# A minibinder for the ACT-like domain of a plant bHLH transcription factor

The target, from a flowering-plant bHLH transcription factor containing an ACT-like domain: MMSSRERKKAAALQEKLQILRSITHSHALSNTSIIMDASKYIKELKQKVVRLNQEIACAQDALRQNRVTVETLGHGFLVNVFSGKSCPGLLVSILEAFDELGLSVLEATASCTDTFRLEAIGSENLMEKVDEHVVKQAVLRAIRSCSGSGGDHHDDDDDDDDDDE

The starting design, a 64-residue minibinder: SPPRRFRATYTVTLRFFSGEVRVERAGKELGEEALMLPLLLIREIGRSGAASWSLHFRPVELPN

Co-folded model of the target and the binder:
């Protein structure tokens, strides 16, 4: 006993499911299986977006000739940064990264022309041990965030929020 | 715990088409605002219209 409204609703649903099946390349026959295939396809696309963004970031580093070296100096680090393309606020972003890691800056020299250079000497706090690899990655992240004009936000946090769809 | 205190020195060199200007300041005792010093200096460098710049700074945390 289906009303005219129920028939229209069922036909509209079936049309949308057929579109979804086509878009997701599903061979499923049942409505539930089509939806499950679509959910898997969405997760696969999200993973591909993450991978492609990582590839873009690596390519941008290479094109900018960004270089970061970190050397251990007894109780601290010598950090050298070069970026082939300077951006406003890059020095501040790097200094904020040091502060978040608990590194105290003992002395630093920075210069900016078309390119950016930084040499900084920092010391560890005794209560916070920091690996030189962690320092290097934090500085590289700061450079990428400063240079990535449309990405002035925390990409990791945004990716987590997209799971709700 | 007591507020952190710093003695900060810095040298800013600004290069213009017409010449070079150096600004040096030493010996000021600061609170935690010393950590904001590079931001303030970069803002003033931006206002100067210099073609290029260099900055050397040395913050020293003072004992409590």
């Amino acid at each position: 006993m289906m009303s005219s409204r129920e028939r229209k609703k069922a036909a509209a649903l079936q049309e949308k499911l057929q579109i979804l099946r086509s878009i997701t390349h599903s061979h499923a026959l049942s409505n539930t299986s089509i939806i499950m295939d679509a959910s898997k396809y969405i997760k696969e696309l999200k993973q591909k977006v993450v991978r492609l963004n990582q590839e873009i970031a690596c390519a941008q580093d290479a094109l900018r000739q960004n270089r970061v070296t970190v050397e251990t100096l007894g109780h601290g680090f010598l950090v050298n940064v070069f970026s082939g393309k300077s951006c406003p606020g890059l020095l501040v972003s790097i200094l904020e990264a040091f502060d978040e890691l608990g590194l105290s800056v003992l002395e630093a020299t920075a210069s900016c022309t078309d390119t950016f250079r930084l040499e900084a000497i920092g010391s560890e706090n005794l209560m916070e041990k920091v690996d030189e690899h962690v320092v290097k990655q934090a500085v590289l992240r700061a450079i990428r965030s400063c240079s990535g004009s449309g990405g002035d936000h925390h990409d990791d946090d945004d990716d987590d929020d997209d799971d709700d769809e | 715990s007591p507020p952190r205190r710093f003695r900060a020195t810095y040298t800013v060199t600004l290069r213009f088409f017409s010449g070079e200007v150096r600004v040096e300041r030493a010996g000021k005792e600061l609170g935690e605002e010393a950590l904001m010093l590079p931001l303030l200096l970069i803002r003033e460098i931006g206002r100067s219209g210099a073609a290029s710049w260099s900055l050397h700074f040395r913050p020293v945390e003072l004992p409590n």

The site comprised an exposed target strand, S104 to C112, and an adjacent target helix bearing L91, V92, L95 and E96. The binder's third strand paired with the target strand through backbone hydrogen bonds, while its first helix lay against the target helix. All structures and changes in binding were predicted by computer, not measured at the bench. Each mutant was made from the running best, initially the starting design, and compared with it.

## The strand pair

The double replacement L55K and F57Y, in the binder's third strand, was predicted to destabilize the complex. L55 had made a backbone hydrogen bond with target A110, and F57 had lain against target L95, V105 and A108. The mutant could not be placed reliably, so its contacts were unknown. A charge and a hydroxyl may have suited this nonpolar surface poorly, but their effects could not be separated.

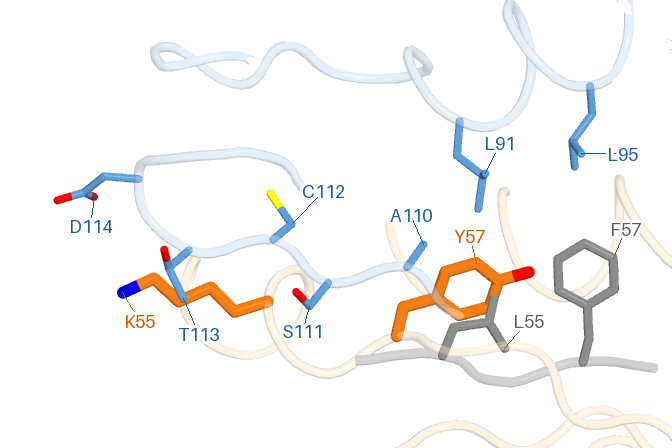
L55K and F57Y laid onto the earlier pose, with old side chains gray, new ones orange, and target L91, L95, A110, S111, C112, T113 and D114 blue. Each close-up shows one of several predicted models, with close polar atoms joined by dashes; a bond that most other predictions lack is treated as absent in the text.

P59L, further along that strand, was predicted to stabilize the complex greatly and became the running best. Proline had rested against target V105, whereas leucine formed a backbone hydrogen bond with target L106. Proline lacks an amide hydrogen, so replacing it plausibly extended the strand pairing. Binder I42 also reached target V92 and binder W53 reached target L91, although binder P38 left target L95 and binder H56 lost its hydrogen bond to target E107.

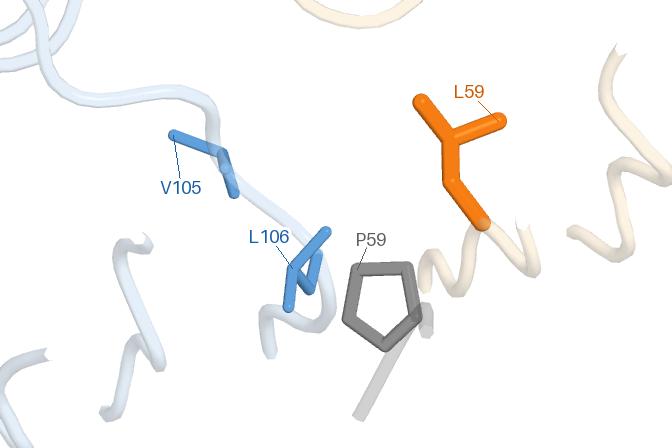
P59L with target V105 and L106.

Combining R43E in the binder helix with L59Q was predicted to destabilize the complex. Neither residue at 43 touched the target consistently. Glutamine kept the backbone bond with target L106, packed against that residue and added a hydrogen bond to the backbone of target V105. These contacts did not explain the loss, and both replacements were dropped.

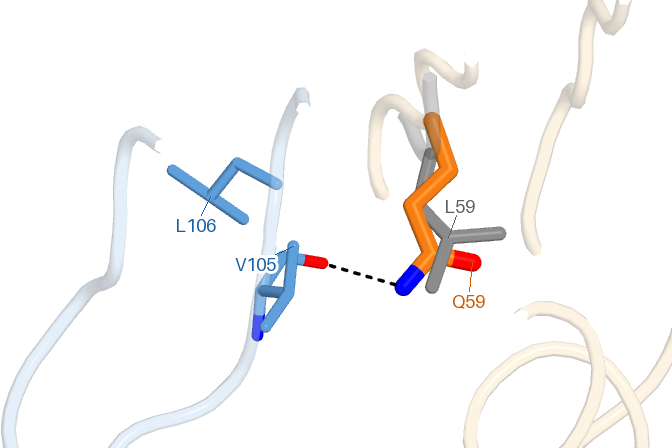
L59Q with target V105 and L106.

## Between helix and sheet

G46L, in the binder helix, was predicted to stabilize the complex and was carried forward. Glycine had made no lasting contact, while leucine grazed target G89 and V92. With so light a touch, the benefit may have come from replacing flexible glycine with a better helix former.

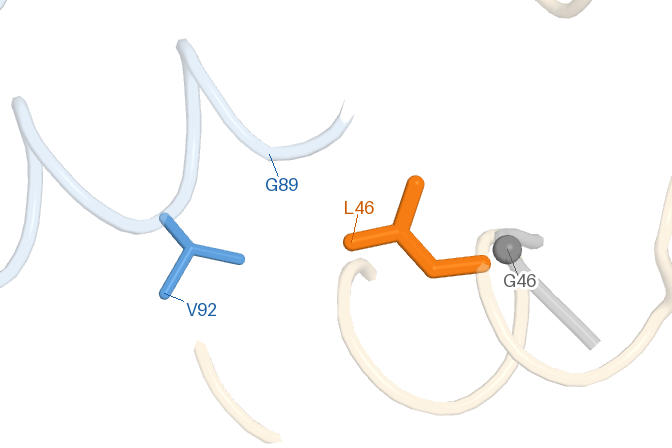
G46L with target G89 and V92.

The next mutant paired I42A in the helix with F57V in the strand. Predicted to stabilize the complex, it became the running best. Alanine kept isoleucine's contacts with target L91 and V92. Valine kept the backbone bond with target A108 and packed there instead of on target V105. Meanwhile binder P38, L39 and R43 gained contacts with target V105, E96 and V92, respectively. Smaller side chains perhaps let the helix settle closer, though neither replacement was tested alone.

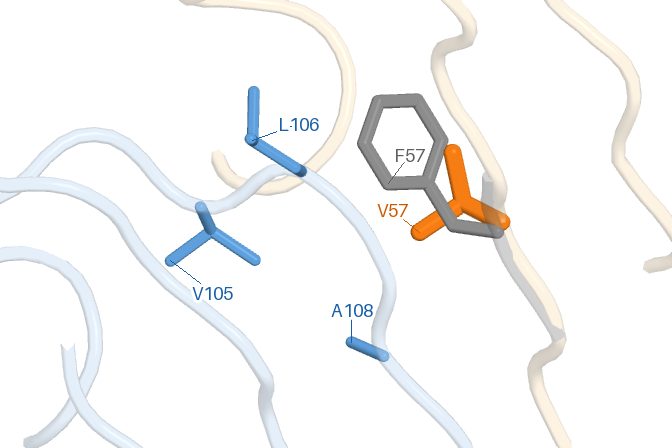
F57V with target V105, L106 and A108.

L39V in the helix, together with W53M in the strand, left predicted stability about the same and was not kept. Position 39 traded target V92 and E96 for L95. Methionine still touched target S111 and C112 and preserved the backbone bond to the latter, but lost tryptophan's reach to target L91, A110 and F116. The surviving strand pairing may have cushioned that loss.

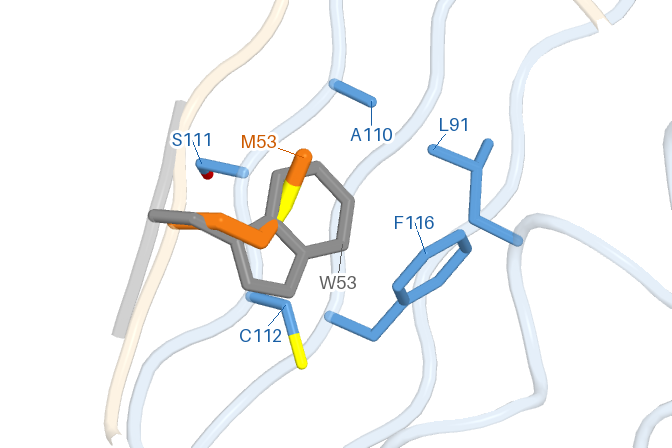
W53M with target L91, A110, S111, C112 and F116.

## Along the binder helix

E32I made no appreciable difference to the predicted stability, and the running best stood. Neither side chain at this helix position engaged the target steadily.

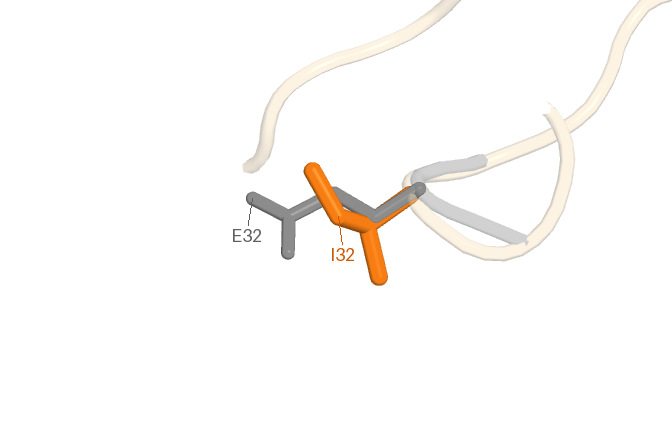
E32I, with no target residue near enough to draw.

R43E, now alone, was predicted neither to stabilize nor to destabilize the complex. In the running best, arginine touched target V92 and formed a salt bridge with target E96. Glutamate kept the V92 contact but brought like charges together, apparently at little cost. This hinted that L59Q had caused the earlier loss, although the background had since changed. Arginine stayed.

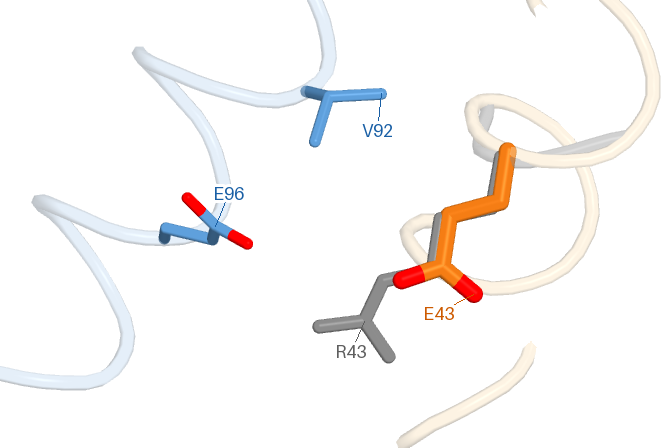
R43E with target V92 and E96.

Predicted stability also held level with L39M in the helix plus H56W in the strand. Methionine exchanged target V92 for L95 while keeping E96, and binder A42 lost target V92. Histidine had touched target E107 and hydrogen-bonded to target T109, whereas tryptophan only skimmed those residues and A108. The hydrogen bond seemed dispensable in this combination, and neither replacement was retained.

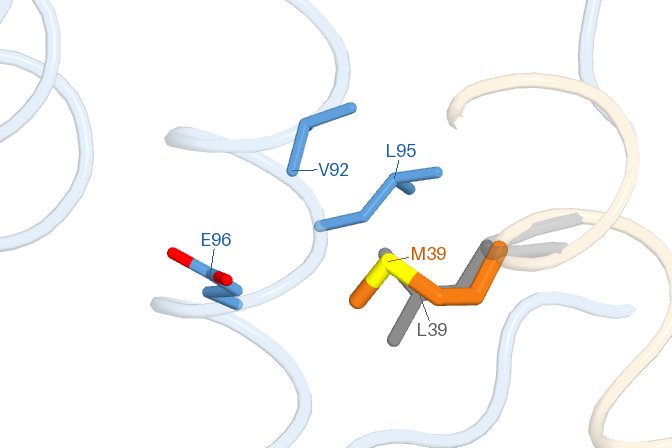
L39M with target V92, L95 and E96.

## Around the target strand

R58N, in the binder strand, was predicted to be neutral and was set aside. Arginine had lain against target E107, while the shorter asparagine only brushed target L106 and E107, suggesting that this packing contributed little.

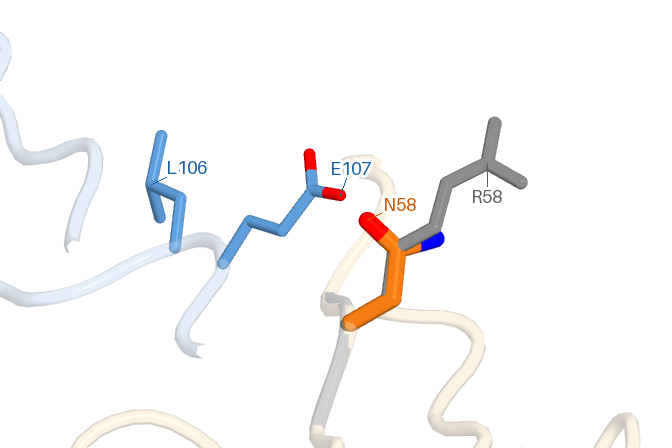
R58N with target L106 and E107.

With L35P in the binder helix, modelled stability scarcely moved. Leucine had lightly touched target S104 and L106, and proline kept only the faint S104 contact. Proline often disrupts helices, but no penalty was evident at this fringe of the interface. Leucine remained.

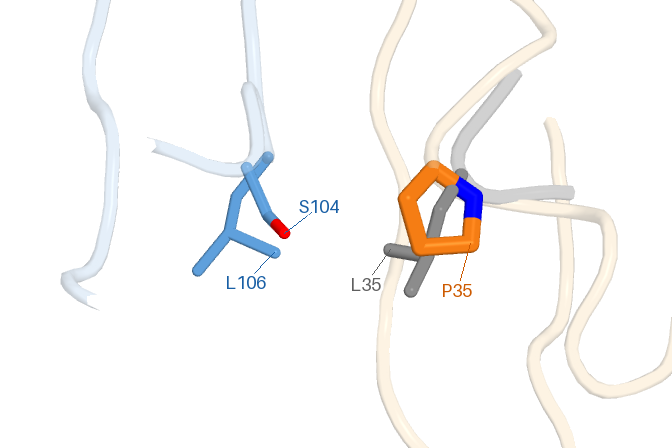
L35P with target S104 and L106.

The strand replacement L55F matched the running best in predicted stability without displacing it. Phenylalanine kept the backbone bond with target A110 and added packing against target L91, A108 and A110. Binder V57 lost target A108, however, so the ring may simply have redistributed the packing.

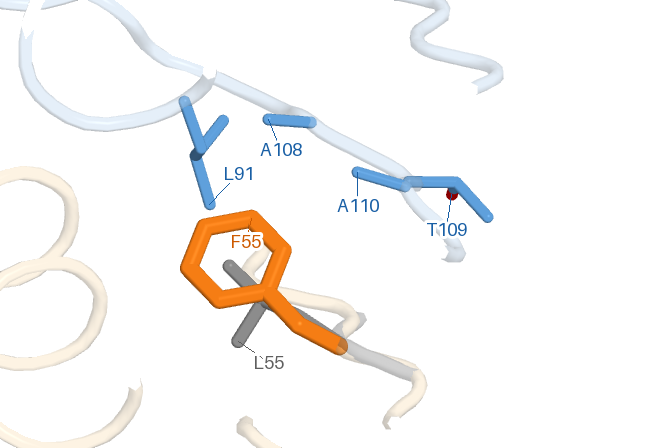
L55F with target L91, A108, T109 and A110.

R58M brought no clear predicted change and was not adopted. Methionine lay against target E107 as arginine had, again suggesting that this position did not need a positive charge.

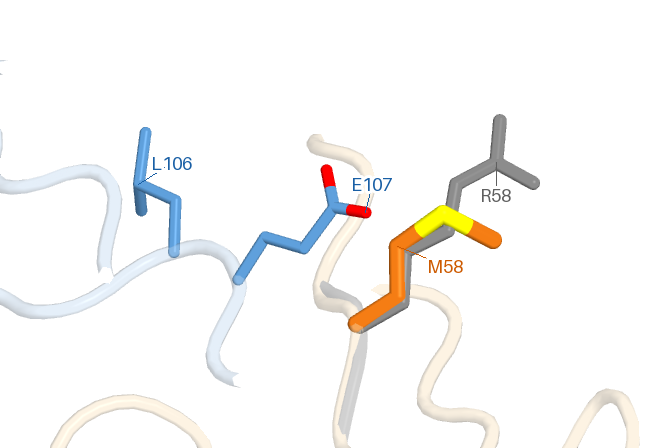
R58M with target L106 and E107.

P38V, in the binder helix, was expected to leave the complex about as stable as before. Valine kept target V105 and added target L95 and A108, while binder R58 formed a salt bridge with target E107. Binder A42 and V57 lost their packing on target V92 and A108, respectively, perhaps offsetting the gains. Proline was retained.

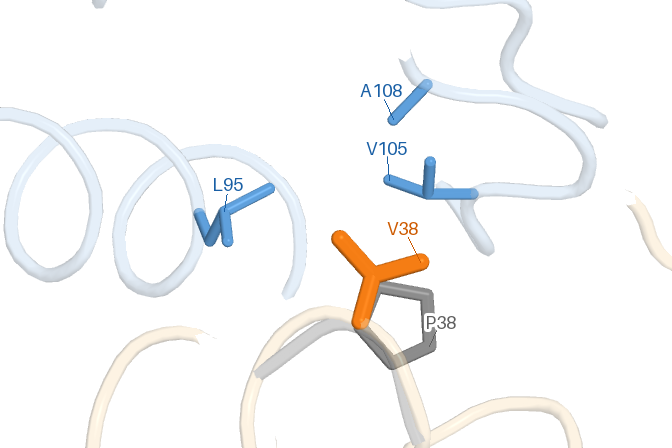
P38V with target L95, V105 and A108.

## Beside the target loop

L46R, in the binder helix, had essentially no predicted effect and was not kept. By this stage leucine sat against target P88, G89 and V92. Arginine lost P88 but held the others, presumably through the nonpolar stem of its side chain.

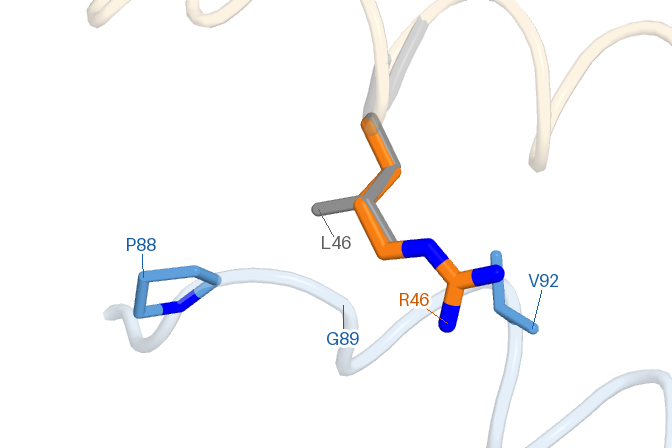
L46R with target P88, G89 and V92.

The helix replacements L40A and L46E together left computed stability much as it was. Position 40 had no persistent target contact before or after, and glutamate, like arginine, kept target G89 and V92 while losing P88. Tolerance of either charge at 46 fitted the idea that leaving glycine behind had mattered more than leucine itself. Neither replacement was carried forward.

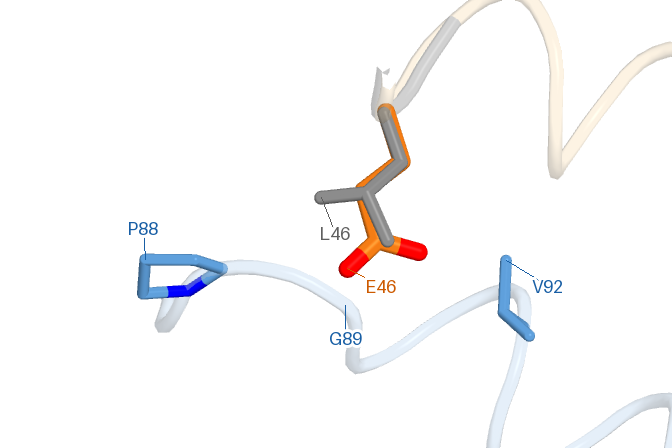
L46E with target P88, G89 and V92.

## The whole interface

The overall best carried I42A, G46L, F57V and P59L. Its interface was modelled confidently, and its complex was predicted to be far more stable than the starting one.

Its sequence: SPPRRFRATYTVTLRFFSGEVRVERAGKELGEEALMLPLLLAREILRSGAASWSLHVRLVELPN

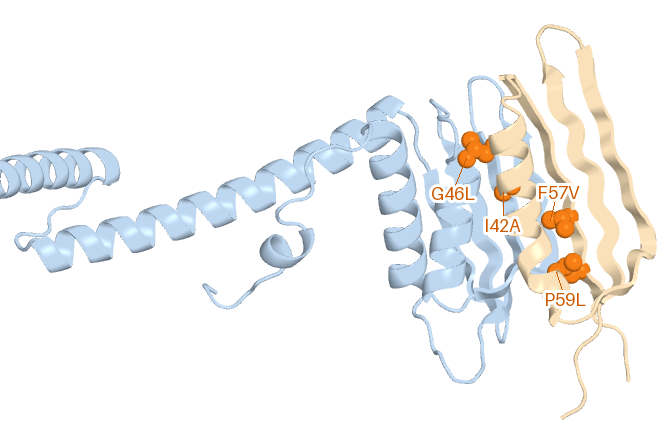
The whole final complex, with the target pale blue, the binder pale orange and side chains that differ from the start as orange spheres.

The predictions favored a binder strand whose backbone at 53, 55, 57 and 59 paired with target C112, A110, A108 and L106. Leucine did best at 59, supplying both an amide hydrogen and a nonpolar side chain. Hydrophobic residues suited 53 and 55, and compact ones at 42 and 57 were favored as a pair. The binder helix covered the patch around target L91, V92 and V105 through positions 38, 39, 42, 43 and 46, the last accepting leucine or a long charged residue.

The predictions argued against proline at 59, glycine at 46, lysine at 55 combined with tyrosine at 57, and possibly glutamine at 59. Added bulk at 55 and salt bridges to target E96 or E107 brought no clear benefit. Above all, they favored extended strand pairing beside closely fitting nonpolar side chains.